Q: Which surface of the target does the binder cover?

A: It covers one face of the C-terminal helix, and the loop leading into it, on a type III secretion system needle YscE family protein from an unclassified Paraburkholderia. All structures and outcomes here are computed, not measured.

Q: The target sequence is: MTNDKPSTVARLTDLLQALHRCQEVIQSGSLATDGAQKSSMLSRIDELAREAHSLWPQGTEDADPEFLEIMRVKQAIQNLVVNCRASLAS

The starting minibinder, 79 residues long, is: SEEEEEEEEEELERMIIELIILLEETIPSNIDMLKNLGGSLSEEVKEEILKYIKQAIEQIKYLERFRRRMRRRRRRRRQ

Modelled complex:
């Protein structure tokens, strides 16, 4: 058995799940009165977004299902980042 | 077979179209965020939002190129 690195899809999916957990905390309202916790959450979201950006797929001549799946998952990540940031700023 | 290849190309095109629609929806969402929250956002955060808008536009252009290539291949194969 080799120590193969997780695929790009797997790594992006892990980041998506982490962002879903962040969204759940934000939507619970538990941060509404605590600016330090809001700032910490924003930093966490920014870290996750930065890591996802570093995994941007290299272009290919043809779209294939794996490449399209990577693009789809990254778009879901970006949508969550936007929603989380908007919720924290409100 | 030719039928199987055609079905695979249709699925790929559907995936591309769905992704383009998703990308097109994020652009006005990000613009609205800049308009509604811009005064409360740092310049760094505003620049990141603008970067995501630009990236979505470039991704749409990239995917449209794939669609054109797929259509050219389909026409040539049927000739």
């Amino acid at each position: 058995m080799t120590n193969d690195k997780p695929s790009t899809v797997a790594r992006l999916t892990d980041l998506l799940q982490a962002l879903h957990r962040c969204q759940e905390v934000i939507q619970s309202g538990s941060l509404a009165t605590d600016g330090a916790q809001k700032s910490s959450m924003l930093s966490r979201i920014d870290e996750l977004a930065r890591e996802a950006h570093s995994l941007w797929p290299q272009g290919t001549e043809d779209a294939d299902p794996e490449f399209l799946e990577i693009m789809r998952v990254k778009q879901a990540i970006q949508n969550l980042v936007v929603n989380c940031r908007a919720s924290l700023a409100s | 077979s030719e039928e199987e290849e055609e079905e695979e190309e249709e699925e790929l095109e559907r995936m591309i179209i769905e992704l383009i629609i998703l990308l097109e929806e994020t652009i006005p969402s990000n613009i609205d965020m800049l308009k509604n929250l811009g005064g409360s956002l740092s310049e760094e955060v505003k620049e990141e939002i603008l970067k995501y808008i630009k990236q979505a536009i470039e991704q749409i252009k990239y995917l449209e190129r794939f669609r054109r290539r797929m259509r050219r291949r389909r026409r040539r194969r049927r000739q």

What does the binder mutation V45F do?

A: It is predicted to strengthen binding greatly, and becomes the best design so far. The starting design has no reliable placement, whereas F45, on binder helix 2, rests against target V82, R85 and A86. The larger ring probably anchors the binder by covering nonpolar surface that valine cannot reach.

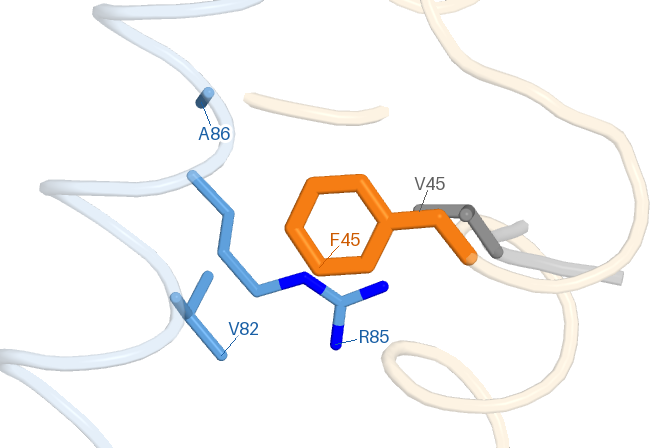
V45F, with the old binder overlaid on the new pose, shows the old side chain in gray, the new in orange and target V82, R85 and A86 in blue. Throughout, dashed lines are the polar contacts of just the one model drawn; the text counts only contacts that most of the models share.

Q: Building on that, how do L37F, L41F and I49D fare?

A: This candidate underperforms badly in silico and is dropped. The binder shifts: F37 gains target A89, and F41 trades target A86 for L42, L88 and A89. D49 stays against target V82 and adds a salt bridge to R85, but binder F45 leaves target V82 and A86. That displacement may matter, though no single mutation can be blamed.

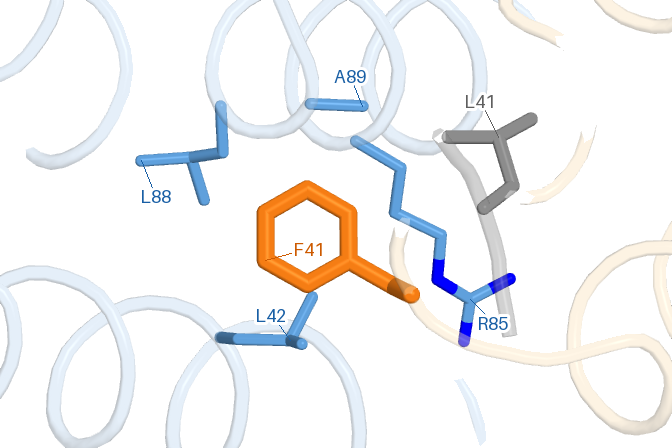
L41F is shown near target L42, R85, L88 and A89, with the old binder overlaid on the new pose.

Q: What about L22F, on helix 1?

A: It is expected to reduce affinity sharply. The ring keeps leucine's contact with target Q75 and adds A76, but binder T26 loses its hydrogen bond to target N79, and binder L41 leaves target A86. The bulk may disturb the fit farther along.

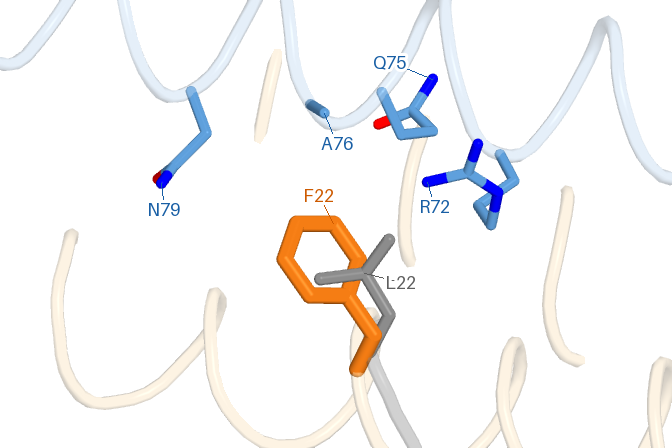
L22F appears beside target R72, Q75, A76 and N79.

Q: And S40E, Y52Q and F66H together?

A: Predicted binding is about unchanged, so they are not kept. Position 40 stays at the fringe, H66 retains the contact with target A63, and Q52 only grazes target Q78 and V82, where tyrosine sits snugly. Binder E48 also loses its salt bridge to target R85. The contacts do not explain why these losses are tolerated.

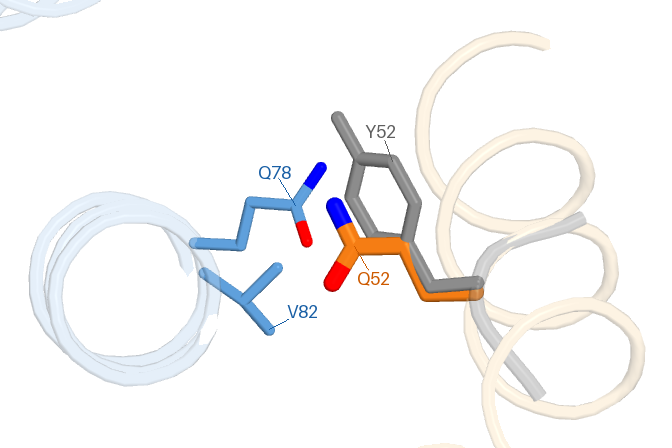
Y52Q is shown with target Q78 and V82.

Q: What happens with Q59Y, on helix 2?

A: It is predicted to weaken binding greatly. Tyrosine preserves glutamine's contact with target M71 and adds a hydrogen bond to target K74, so the contacts leave this result unexplained.

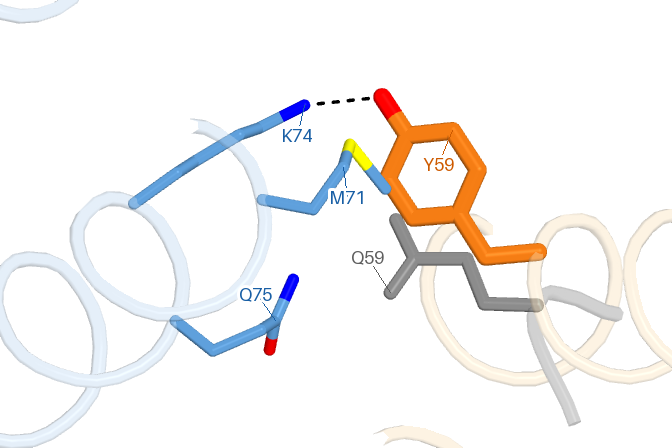
Q59Y appears with target M71, K74 and Q75.

Q: How does the candidate with M15E, L23F and Y52F do?

A: It underperforms by a wide margin in silico, and can no longer be placed reliably. Beforehand, M15 meets target P65 and L68, L23 meets target Q75, and Y52 meets target Q78 and V82. A charge facing the nonpolar proline and leucine is a plausible cause, but the mutations are not separated.

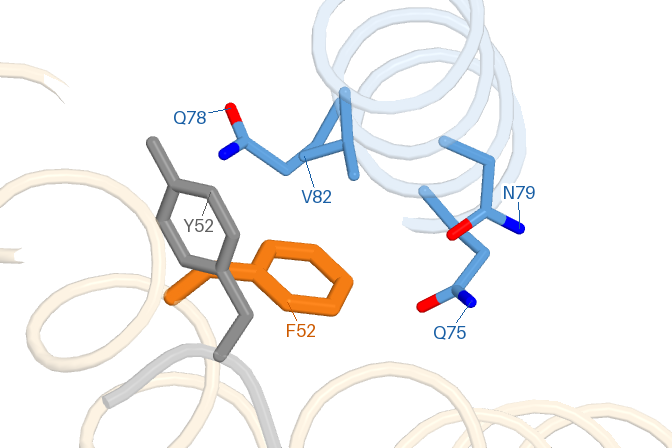
Y52F is shown near target Q75, Q78, N79 and V82.

Q: What does L23A do?

A: It is expected to hurt. Shortening this helix 1 side chain leaves only a faint touch on target Q75. Contacts appear elsewhere, but binder M33 and L41 lose target N83 and A86 respectively, and the lost packing seems to outweigh the gains.

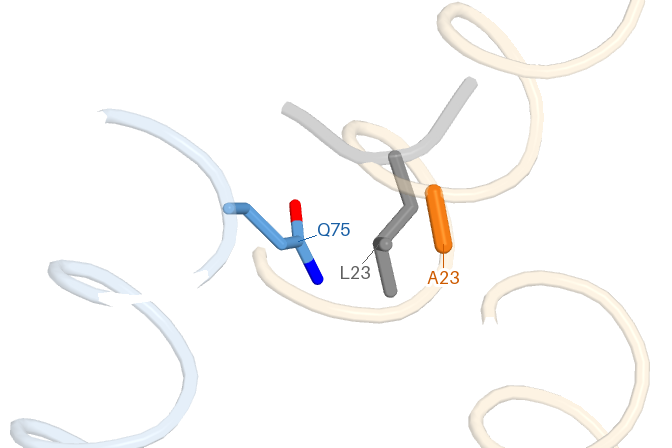
L23A appears beside target Q75.

Q: And K54R?

A: It makes no appreciable difference in silico and is not kept. Neither side chain at this helix 2 position contacts the target steadily, and the positive charge is preserved.

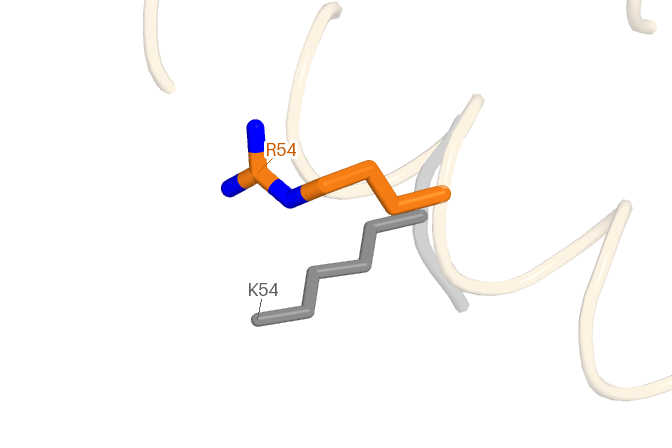
K54R is shown with no target residue close enough to draw.

Q: What comes of L22H, L41P and L63Y?

A: A large drop in affinity is expected. H22 only skims target R72 and Q75, and P41, in the binder's loop, gives up target A86. Y63 sits closer against target L68, but the contacts of binder T26 with target N79 and binder Q59 with target M71 disappear. The damage may be spread across several sites.

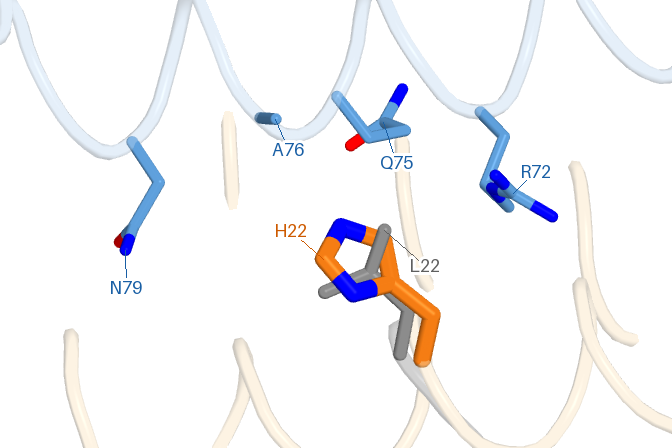
L22H appears with target R72, Q75, A76 and N79.

Q: How about Y52E, on helix 2?

A: It is expected to hurt severely. Tyrosine lies across target Q78 and V82, while the glutamate candidate has no dependable pose. Since glutamine is tolerated here alongside other mutations, the likely problem is burying a charge against valine, more than losing the ring.

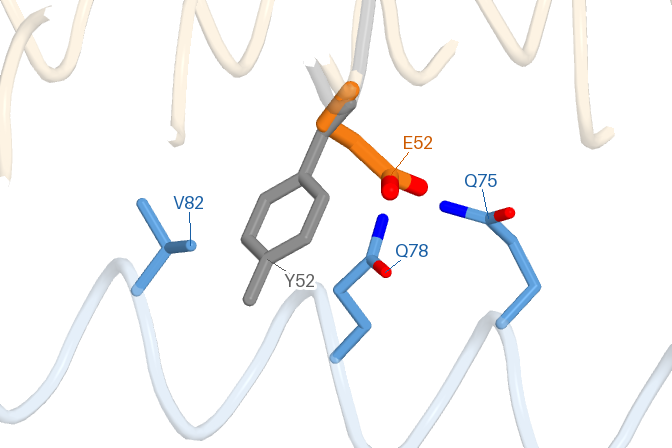
Y52E is overlaid on the earlier pose, near target Q75, Q78 and V82.

Q: What does L12N change?

A: Binding is predicted to weaken substantially. On helix 1, leucine nestles against target D64, P65 and L68, where the target's loop becomes helix. Asparagine keeps only P65, suggesting that a polar amide covers this largely nonpolar corner poorly.

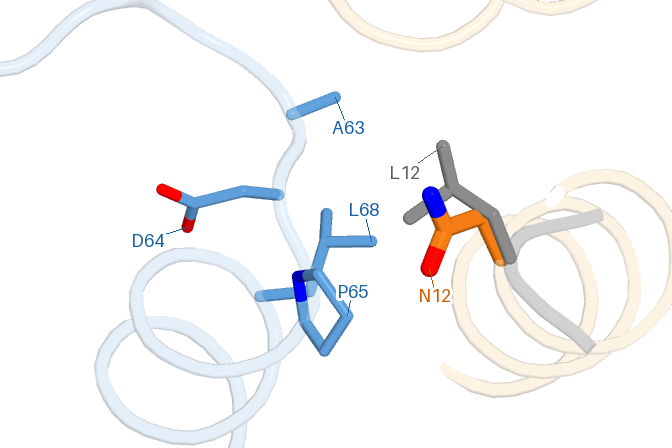
L12N is shown with target A63, D64, P65 and L68.

Q: And the candidate combining S29N, F45L and Y62W?

A: It underperforms in silico. Position 29 has no steady contact either way. L45 keeps target R85 but loses V82 and A86, while W62 exchanges a hydrogen bond to the backbone of target A63 for packing against A63 and F67. Reduced coverage at 45 is a reasonable suspect, though it is not isolated.

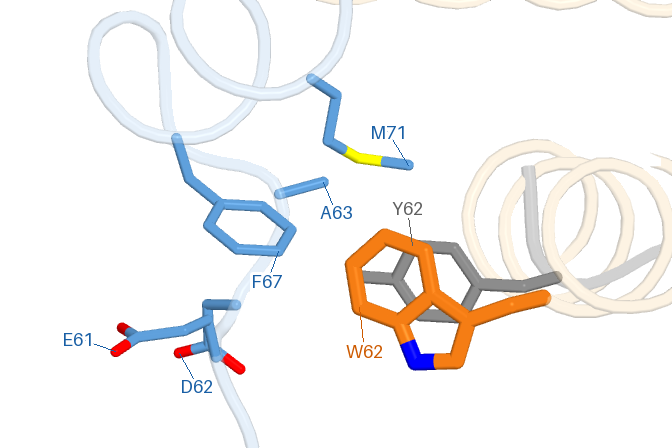
Y62W appears among target E61, D62, A63, F67 and M71.

Q: How does L19F fare?

A: It is expected to reduce affinity greatly. Leucine, on helix 1, fits against target M71 and R72. Phenylalanine meets target M71, K74, Q75 and Q78 with the binder in a different pose, which suggests that the ring does not fit the original arrangement.

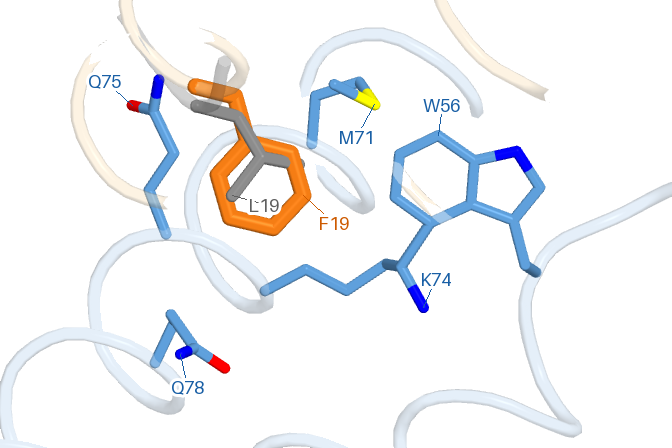
L19F is shown near target W56, M71, K74, Q75 and Q78, with the old binder overlaid on the new pose.

Q: What about L19M, T26N and I49Y?

A: Together they are predicted to weaken binding drastically, and no trustworthy pose remains. They alter the contacts of L19 with target M71 and R72, T26 with target N79, and I49 with target V82 all at once, so the cause is unresolved.

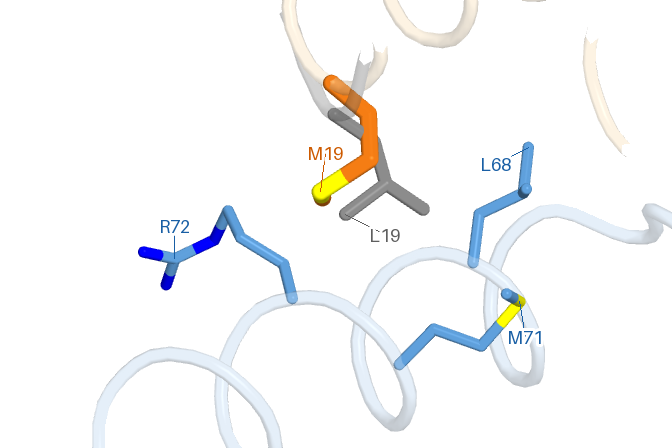
L19M is overlaid on the earlier pose, beside target L68, M71 and R72.

Q: What does L22T do?

A: It underperforms in silico. Threonine only brushes target Q75, and binder T26 picks up that residue while losing its hydrogen bond to target N79. With both smaller threonine and larger phenylalanine faring worse, leucine's size and shape appear to suit this spot.

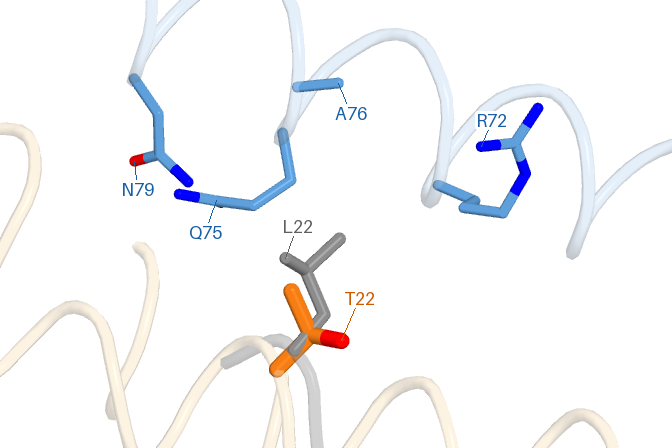
L22T appears with target R72, Q75, A76 and N79.

Q: And L23A, N30W and F66Q together?

A: This candidate outperforms the best design so far in silico and replaces it. Where N30 on helix 1 hardly reaches target V82, W30 spreads over target Q78, N79 and V82 and hydrogen bonds to N79, a bond that binder T26 gives up. Q66 keeps the contact with target A63 and hydrogen bonds to the backbone of target E61, which phenylalanine's side chain cannot do. A23 again only grazes target Q75. Since L23A alone is expected to hurt, the gain probably comes from N30W, F66Q or the combination.

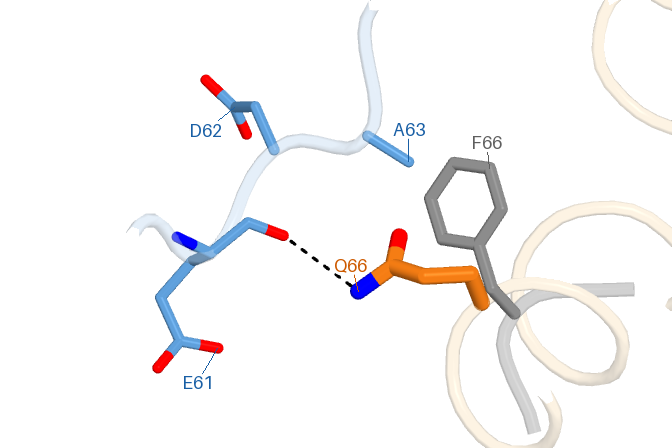
F66Q is shown beside target E61, D62 and A63.

Q: From there, what do Y52L, L63Y and Q66M do?

A: Expected affinity stays about level, so they are not adopted. L52 has a looser hold on target Q78 and V82, as does Y63 on target M71. M66 lies against target D62 and A63 without the bond to E61, but binder Y62 now bonds to that backbone, perhaps compensating.

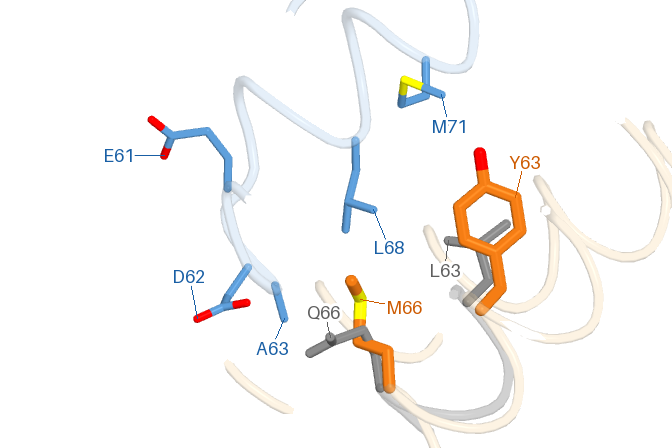
Q66M and L63Y appear with target E61, D62, A63, L68 and M71.

Q: Which design is best overall?

A: The one carrying L23A, N30W, V45F and F66Q. It far outperforms the start in silico and has a confidently predicted interface.

Its sequence is: SEEEEEEEEEELERMIIELIILAEETIPSWIDMLKNLGGSLSEEFKEEILKYIKQAIEQIKYLERQRRRMRRRRRRRRQ

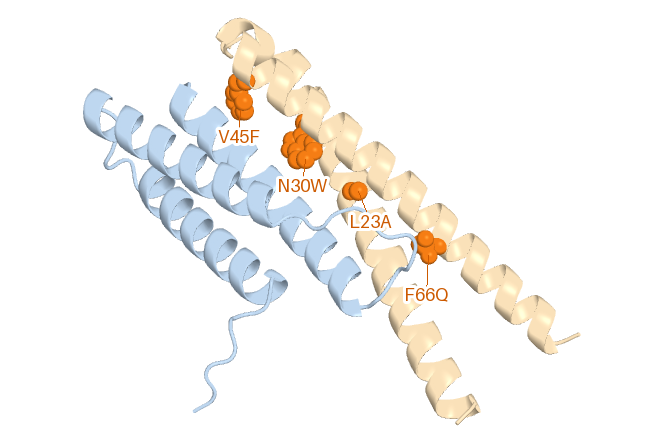
The whole final complex shows the target in pale blue, the binder in pale orange and the side chains changed from the start as orange spheres.

Q: So what does this target want from a binder?

A: The predictions favor two helices laying nonpolar side chains along the target helix. The clearest anchor is binder F45 over target V82, R85 and A86, with binder W30, M33, I49 and Y52 also surrounding V82. Binder L12, M15 and I16 cover target L68, while leucines at binder 19 and 22 suit the stretch from target M71 to Q75.

Polar partners complete the modelled interface, though their individual worth is untested. Binder E44 and E48 pair with target R85, binder W30 and Q55 bond to target N79 and Q78 respectively, and binder Y62, Q66 and R69 reach the backbone of the target loop.

On the binder, the predictions disfavor phenylalanine at 19 or 22, threonine at 22, tyrosine at 59, asparagine at 12 and a negative charge at 52. They favor side chains that fit the existing pose, since an added contact alone does not ensure stronger predicted binding.